Q: What surface of the target, an excisionase-family DNA-binding domain from Bacteroides, does this nanobody cover?

A: It covers two helical stretches and their neighbouring loops, where leucines and a valine lie among acidic side chains. The structures and binding effects described here are all computed, as none of these binders has been made or tested.

Q: Here are the sequences, numbered sequentially along each chain rather than by an antibody scheme.

Target: MLMANIIVCDAKELQALVRAEVEAAVTAVLSAQNKQSQKRNVAPAYLGRNDAAELLRISLSTLGRLVQQGHLKCRKVGRRSLFLLSDLEKVVLTLNQ

Starting binder: QVQLQESGGGLVQAGGSLRLSCAASGIILRTSWNAWYRQTPGKQRERIAIIMRDGSTNYVDSVKGRFTISRDDAKNTMYLQMNSLIPEDTAVYYCNLMYSENDRLHTFWGRGTQVTVSS

In silico complex, binder last:
């Protein structure tokens, strides 16, 4: 910001104005970084079919049966089958019993 | 570079106890899934215990009640406490780490440590 129409005759007034500008800029930067950090942390994670089967320690055919039986949800993106990581974690805790 | 180093294996008599350790570098264990596997000659490597990122655990039936997996986040080290050992527990034990990045599973293994249980 430039104060083209402001005449500053007192060094104390100029110092206060510069300090306010710096504090506002720092606050804006910190807010933007915090929002960007929160956005990154909420993105869901997925695995493809082969990796999901490896994590669960099951065959691809058994993975298919779990999906068919409704025990595990599958998302299609084009030709790819994707599995939500949080869903896989719940199944891991169940299958190894 | 992710590295896993097992220790604590050896020879023990049946009924005895051992504690295996897995020290990790290059990755923080609690941001990943951590497991112990074992392998006997001629057989496929078997996952016997897993600890999830939130601390939840699961075991195969053959070790439930005898083995306990745990993690010390401050030391970035995973443990397997093995009690009431039987000769069938004789195997090479492997530390395992898995994490997801860019929708791909990444898997790392230690070199293994031998556990021998004599009758």
């Amino acid at each position: 910001m430039l104060m083209a129409n402001i005449i500053v005759c007192d060094a104390k007034e100029l110092q206060a104005l510069v300090r306010a500008e710096v504090e506002a800029a720092v606050t804006a930067v910190l807010s933007a970084q915090n929002k960007q950090s929160q956005k990154r942390n909420v993105a869901p994670a997925y695995l493809g079919r082969n990796d999901a089967a490896e994590l669960l320690r099951i065959s691809l055919s058994t993975l298919g049966r779990l999906v068919q039986q409704g025990h595990l949800k599958c998302r299609k993106v084009g030709r790819r089958s994707l599995f939500l990581l949080s869903d896989l974690e719940k199944v891991v805790l169940t299958l190894n019993q | 570079q992710v590295q896993l180093q097992e220790s604590g294996g050896g020879l023990v008599q049946a009924g005895g106890s051992l504690r295996l350790s897995c020290a990790a570098s290059g990755i923080i264990l609690r941001t990943s899934w951590n497991a112990w596997y074992r392998q006997t000659p001629g057989k496929q490597r078997e996952r016997i215990a897993i600890i999830m990122r939130d601390g939840s655990t699961n075991y195969v039936d053959s070790v439930k009640g005898r083995f306990t997996i745990s993690r010390d986040d401050a030391k970035n080290t995973m443990y397997l406490q093995m009690n009431s050992l039987i000769p069938e527990d004789t195997a090479v034990y492997y530390c395992n780490l898995m994490y997801s990045e860019n929708d791909r599973l990444h898997t790392f293994w230690g070199r293994g440590t031998q556990v021998t249980v004599s009758s």

State how mutating the binder's leucine 105 to tyrosine alters the predicted interaction.

A: It is greatly diminished. Leu105, in the CDR3 loop, rests against the target's Leu47, Asp51, Glu54 and Leu55, and its backbone hydrogen-bonds to Asp51. Tyrosine yields no reliable binding arrangement, perhaps because its ring is too bulky. The starting design stays.

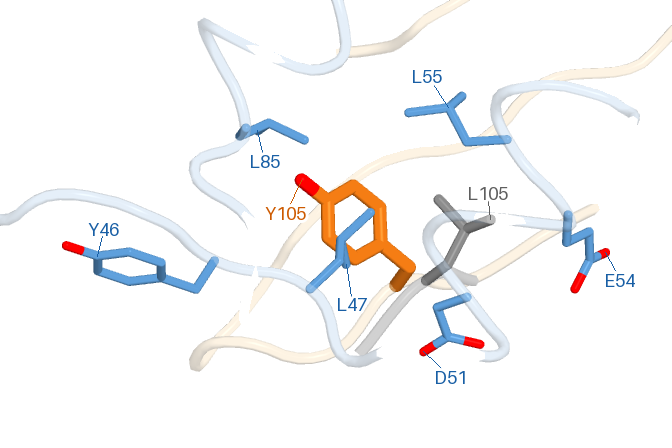
Leucine 105 to tyrosine, overlaid on the earlier pose near target Leu47, Asp51, Glu54 and Leu55, with the old side chain gray, the new one orange and target residues blue. Throughout, dashed lines are the polar contacts of just the one model drawn; the text follows the consensus of the predictions, so the two can differ.

Q: What do tryptophan 33 to tyrosine and aspartate 103 to asparagine together do to the strength of the complex?

A: They are predicted to strengthen it greatly. In CDR1, Tyr33 keeps tryptophan's contacts with the target's Leu55, Leu85 and Glu89, including the hydrogen bond to Glu89. In CDR3, Asn103 still lies against target Tyr46 and adds a hydrogen bond to its backbone, while binder Ser100 loosens from Leu85. Asparagine's amide can donate such a bond, unlike aspartate, but neither mutation can be credited separately. This becomes the best design so far.

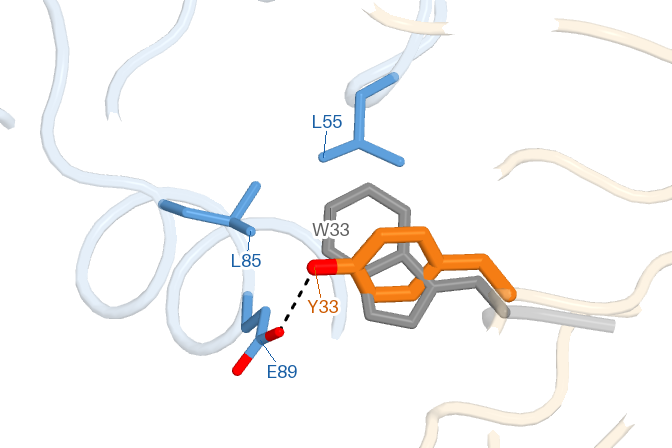
Tryptophan 33 to tyrosine, with target Leu55, Leu85 and Glu89.

Q: Determine whether predicted binding rises after asparagine 58 to tryptophan with arginine 104 to valine.

A: No, it falls sharply. Asn58 in CDR2 hydrogen-bonds to the target backbone at Val92 and Leu95 and touches Leu93, while Arg104 in CDR3 only grazes target Leu47 and Asp51. The variant cannot be placed with confidence. Losing the amide's bonds is a plausible cause, though valine may contribute. Both mutations are dropped.

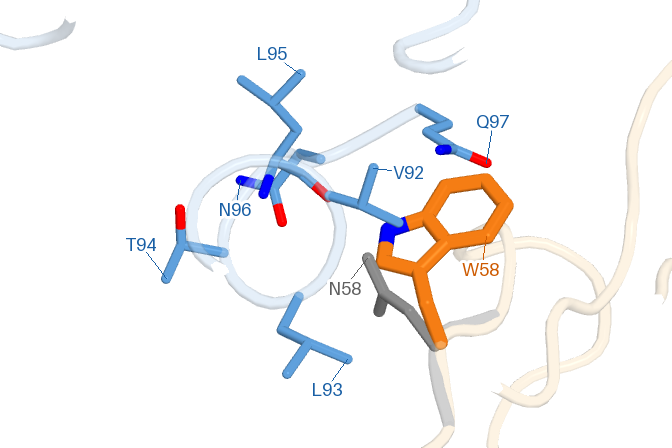
Asparagine 58 to tryptophan, overlaid on the earlier pose beside target Val92 through Gln97.

Q: Is binding preserved with serine 56 to glutamate and arginine 104 to tyrosine?

A: No, it is predicted to be much reduced, and neither is kept. Glu56 in CDR2 touches the target's Leu93 as serine does, and Tyr104 skims Leu47 and Asp51 like arginine. These contacts don't explain the loss, although both changes make the binder more negative against an acidic surface.

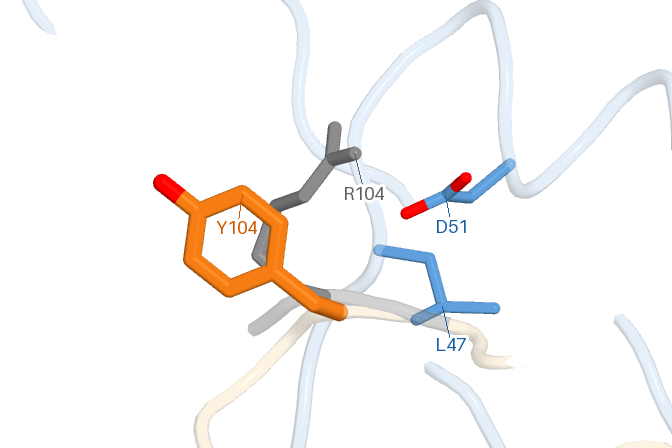
Arginine 104 to tyrosine, with target Leu47 and Asp51.

Q: How does arginine 104 to asparagine alone alter the interaction?

A: The modelled interaction is diminished, so arginine stays. Either residue only brushes the target's Leu47 and Asp51. A positive charge near Asp51 may help even without close contact.

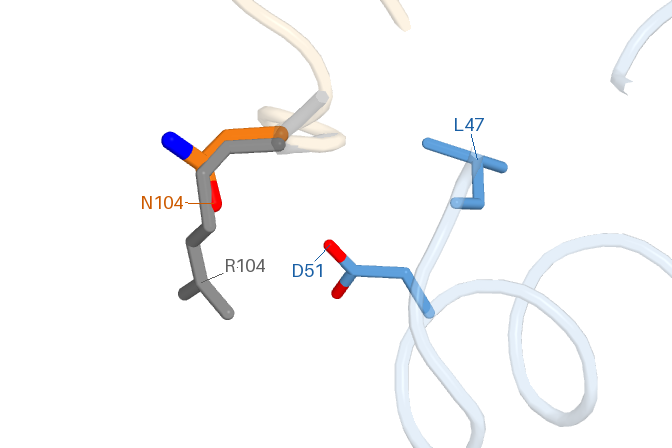
Arginine 104 to asparagine, with target Leu47 and Asp51.

Q: What does threonine 57 to aspartate do to the strength of the complex?

A: Nothing notable, by prediction. This CDR2 position hardly reaches the target's Leu93 with either side chain, so it probably has little to gain or lose. Threonine is retained.

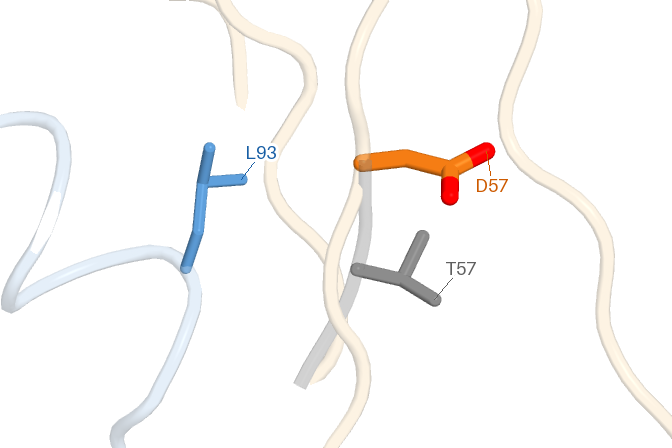
Threonine 57 to aspartate, with target Leu93.

Q: Does binding rise after tyrosine 33 to valine with serine 100 to tyrosine?

A: No, it is predicted to fall steeply, and the pair is discarded. No dependable complex emerges. Valine lacks the reach and hydroxyl with which Tyr33 engages the target's Leu55, Leu85 and Glu89. Tyrosine could also crowd the spot where Ser100, in CDR3, lightly touches Leu47 and Leu85, so either could be responsible.

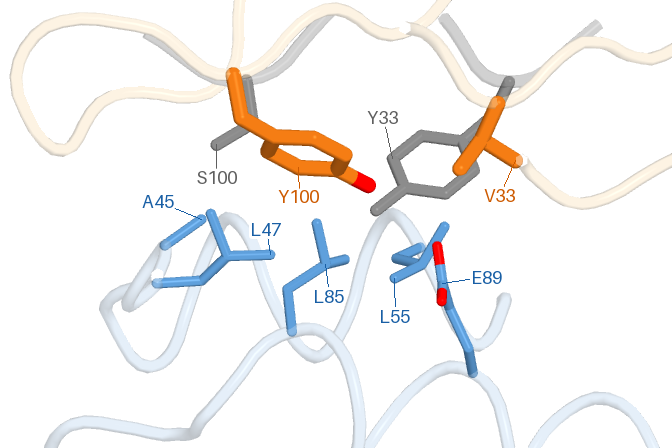
Serine 100 to tyrosine and tyrosine 33 to valine, with target Leu47, Leu55, Leu85 and Glu89.

Q: Is binding preserved in the tyrosine 33 to histidine variant?

A: No, predicted binding is greatly reduced, and the binder's position becomes uncertain. Histidine can donate a hydrogen bond, but its smaller, more polar ring may be unable to cover the target's Leu55 and Leu85 while reaching Glu89. Tyrosine stays.

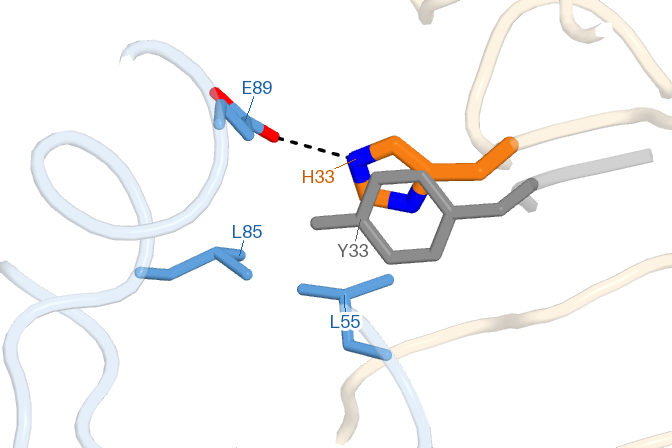
Tyrosine 33 to histidine, with target Leu55, Leu85 and Glu89.

Q: State how tyrosine 33 to arginine alters the interaction.

A: It is strongly diminished in the prediction, with no trustworthy placement, and arginine is not adopted. It could in principle pair with the target's Glu89, but a flexible, charged chain is probably a poor substitute for a ring against Leu55 and Leu85.

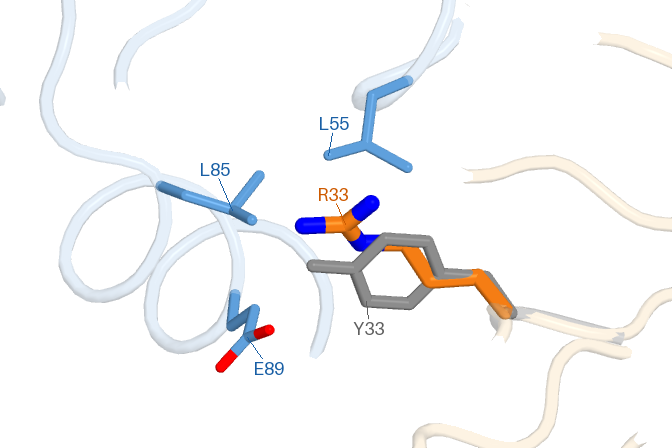
Tyrosine 33 to arginine, overlaid on the earlier pose near target Leu55, Leu85 and Glu89.

Q: What does tyrosine 33 to phenylalanine do to the complex?

A: It is expected to weaken it greatly, so Tyr33 remains. Phenylalanine still sits against the target's Leu55, Leu85 and Glu89, but the hydrogen bond to Glu89 is gone. Since the residues differ only by a hydroxyl, this points to that bond, which tryptophan also makes, as a major contribution.

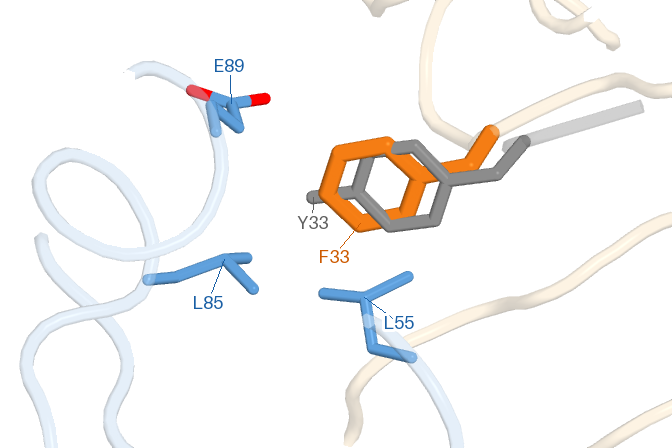
Tyrosine 33 to phenylalanine, with target Leu55, Leu85 and Glu89.

Q: Determine whether binding rises after tyrosine 33 to arginine with arginine 104 to lysine.

A: No, computed binding drops heavily, and neither is carried forward. Lysine keeps a positive charge at 104, but the complex is unresolved, as it is with Arg33 alone. Losing the tyrosine could account for everything, so this says little about lysine.

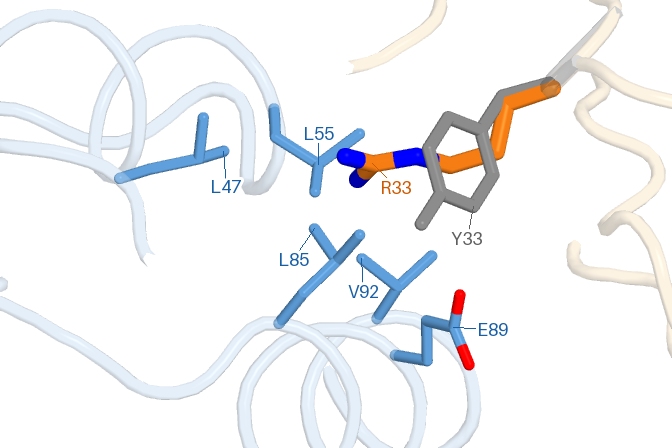
Tyrosine 33 to arginine, overlaid on the earlier pose near target Leu55, Leu85 and Glu89.

Q: Is binding preserved with asparagine 103 to glycine?

A: No, it is predicted to be reduced. Asn103's packing and hydrogen bond at the target's Tyr46 give way to glancing contacts with Tyr46, Leu47, Gly48 and Asp51. Glycine may also loosen the loop. A new hydrogen bond from binder Arg47 to target Gln97 apparently doesn't compensate, and asparagine stays.

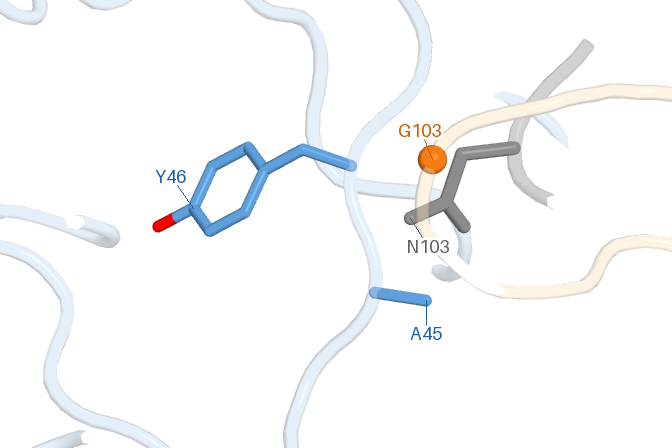
Asparagine 103 to glycine, with target Ala45 and Tyr46.

Q: How does leucine 105 to isoleucine alter the interaction?

A: The predicted interaction is greatly diminished, with no convincing bound arrangement, so leucine is kept. Isoleucine is equally large and hydrophobic but branches nearer the backbone. That may spoil the fit against the target's Glu54 and Leu55 or disturb the backbone hydrogen bond to Asp51.

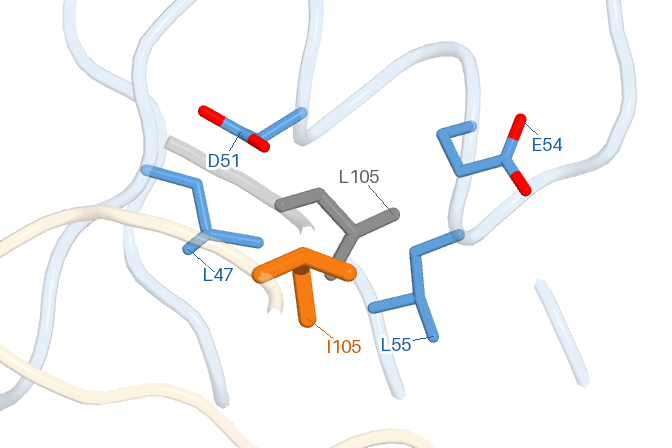
Leucine 105 to isoleucine, with target Leu47, Asp51, Glu54 and Leu55.

Q: What do serine 56 to arginine and leucine 105 to phenylalanine do to the complex?

A: They weaken it severely in the prediction and are set aside. Arginine replaces a small residue beside the target's Leu93, phenylalanine brings a ring to leucine's site by Leu55, and the binder has no well-defined position. The result resembles that for Tyr105, but Arg56 may share the blame.

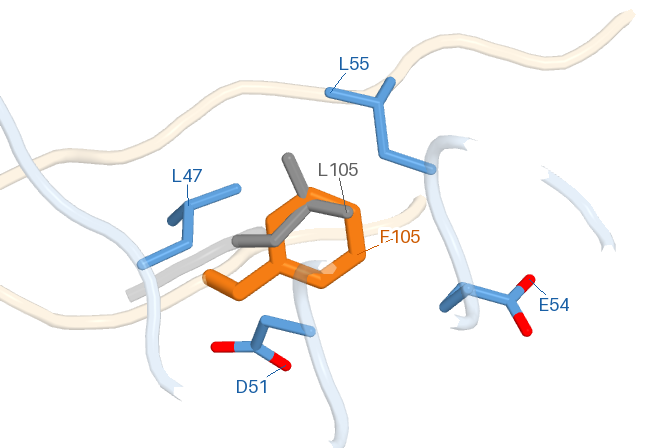
Leucine 105 to phenylalanine, overlaid on the earlier pose near target Leu47, Asp51, Glu54 and Leu55.

Q: Does binding rise after isoleucine 50 to methionine with leucine 105 to glutamine?

A: No, it is expected to fall sharply, and both are dropped. Ile50 in CDR2 leans on the target's Val92, and Leu105 on Leu47 and Leu55. Making the first more flexible and the second polar could loosen both hydrophobic contacts, but with no reliable structure their effects can't be separated.

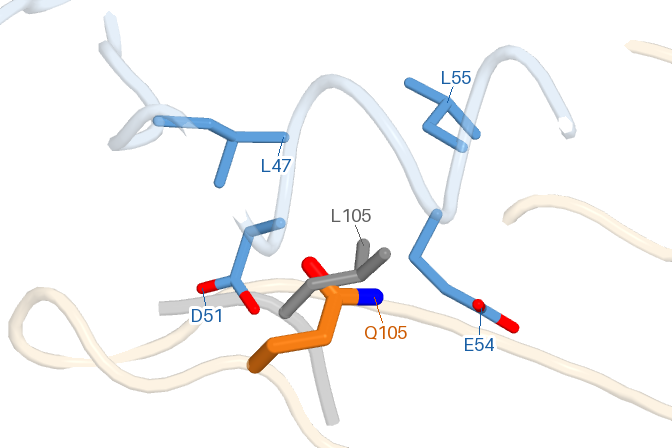
Leucine 105 to glutamine, overlaid on the earlier pose near target Leu47, Asp51, Glu54 and Leu55.

Q: Is binding preserved in the methionine 52 to isoleucine variant?

A: It is preserved and improved, according to the prediction. Met52 in CDR2 touches the target's Glu89, Val92 and Leu93, and isoleucine keeps Glu89 and Leu93. Elsewhere, binder Arg45 regains a backbone hydrogen bond to target Arg57 that is present in the starting design. A stiffer side chain may seat the binder better, though the local contacts don't explain the gain. This is now the best design so far.

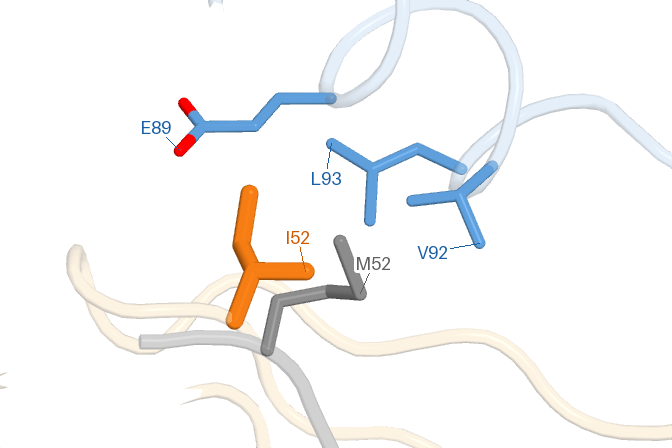
Methionine 52 to isoleucine, with target Glu89, Val92 and Leu93.

Q: State how leucine 105 to serine alters the interaction.

A: The computed interaction is greatly diminished, and the binding mode is uncertain. Small, polar serine probably leaves bare the surface that leucine covers around the target's Leu47 and Leu55. Leucine stays.

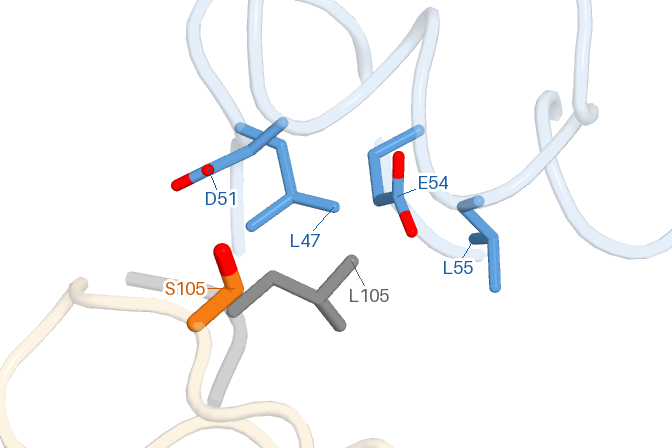
Leucine 105 to serine, overlaid on the earlier pose near target Leu47, Asp51, Glu54 and Leu55.

Q: What do arginine 30 to serine and serine 100 to valine do to the complex?

A: They are predicted to strengthen it. Position 30 in CDR1 makes no lasting contact either way. Val100 nestles against the target's Leu47 and Leu85, which serine only brushes, while binder Leu105 gives up its contact with Leu47. A compact hydrophobic group suits those leucines and is the likelier cause, although the pair isn't separated. Both join the best design so far.

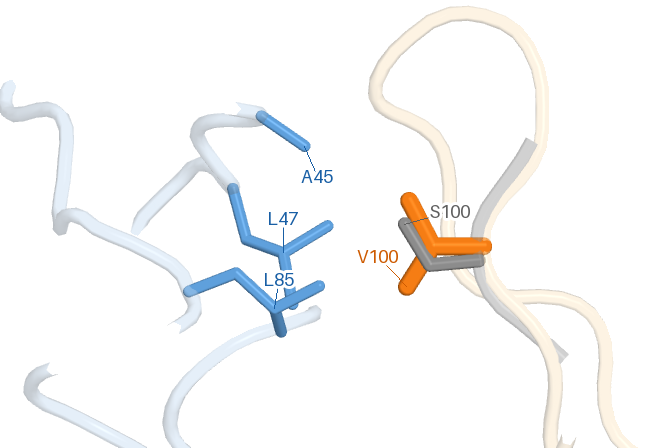
Serine 100 to valine, with target Ala45, Leu47 and Leu85.

Q: Determine whether binding rises after asparagine 102 to aspartate.

A: No, predicted binding stays about flat. Asn102 in CDR3 has no steady partner, whereas aspartate forms a salt bridge with the target's Lys39. An exposed ion pair may barely repay the cost of shedding water. Asparagine is retained.

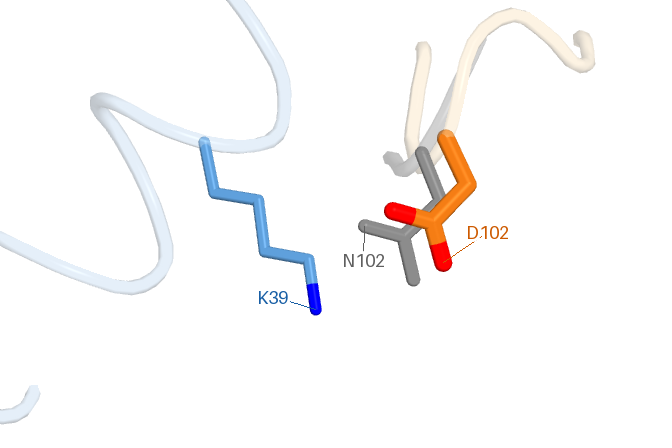
Asparagine 102 to aspartate, with the old binder overlaid on the new pose beside target Lys39.

Q: Which design is best overall?

A: The one combining arginine 30 to serine, tryptophan 33 to tyrosine, methionine 52 to isoleucine, serine 100 to valine and aspartate 103 to asparagine. It is predicted to bind far better than the starting design, with a confidently modelled interface.

Final binder: QVQLQESGGGLVQAGGSLRLSCAASGIILSTSYNAWYRQTPGKQRERIAIIIRDGSTNYVDSVKGRFTISRDDAKNTMYLQMNSLIPEDTAVYYCNLMYVENNRLHTFWGRGTQVTVSS

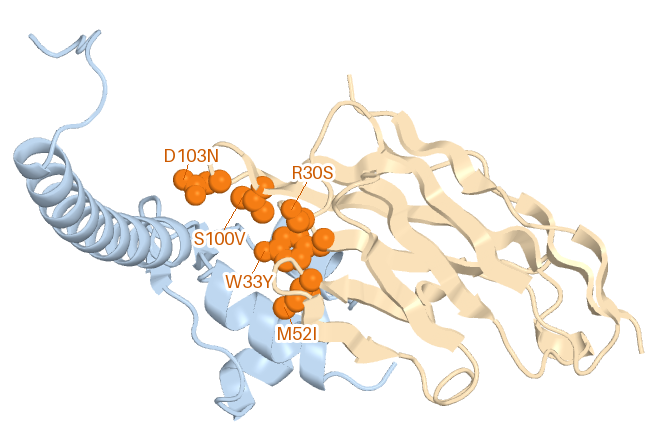
The whole final complex, with the target pale blue, the binder pale orange and side chains that differ from the start as orange spheres.

Q: What does this target want from a binder?

A: The predictions favor closely fitted hydrophobic side chains with well-placed hydrogen bonds. Binder position 33 needs a large aromatic residue that covers target Leu55 and donates a bond to Glu89, as tyrosine does. Position 105 favors leucine against Glu54 and Leu55, with its backbone bonded to Asp51. Valine at 100 suits the target's Leu47 and Leu85, and isoleucine at 52 suits Leu93.

Around these, the favored design has binder Asn103 bonding to the target backbone at Tyr46, and Asn58 doing so at Val92, Leu93 and Leu95. Its Arg104 and Arg53 form salt bridges with target Asp51 and Glu89, respectively, while framework residues Tyr37, Arg45 and Arg47 hold the stretch from target Leu55 to Arg57.

The predictions argue against losing the ring or donor at 33, changing leucine's size or branching at 105, putting glycine at 103, or removing the positive charge at 104. Bulky residues at 56, 58 and 100 are suspect, though they appear only in paired mutations. Adding a negative charge at the rim, at 57 or 102, brings no clear predicted gain, even when it forms a salt bridge.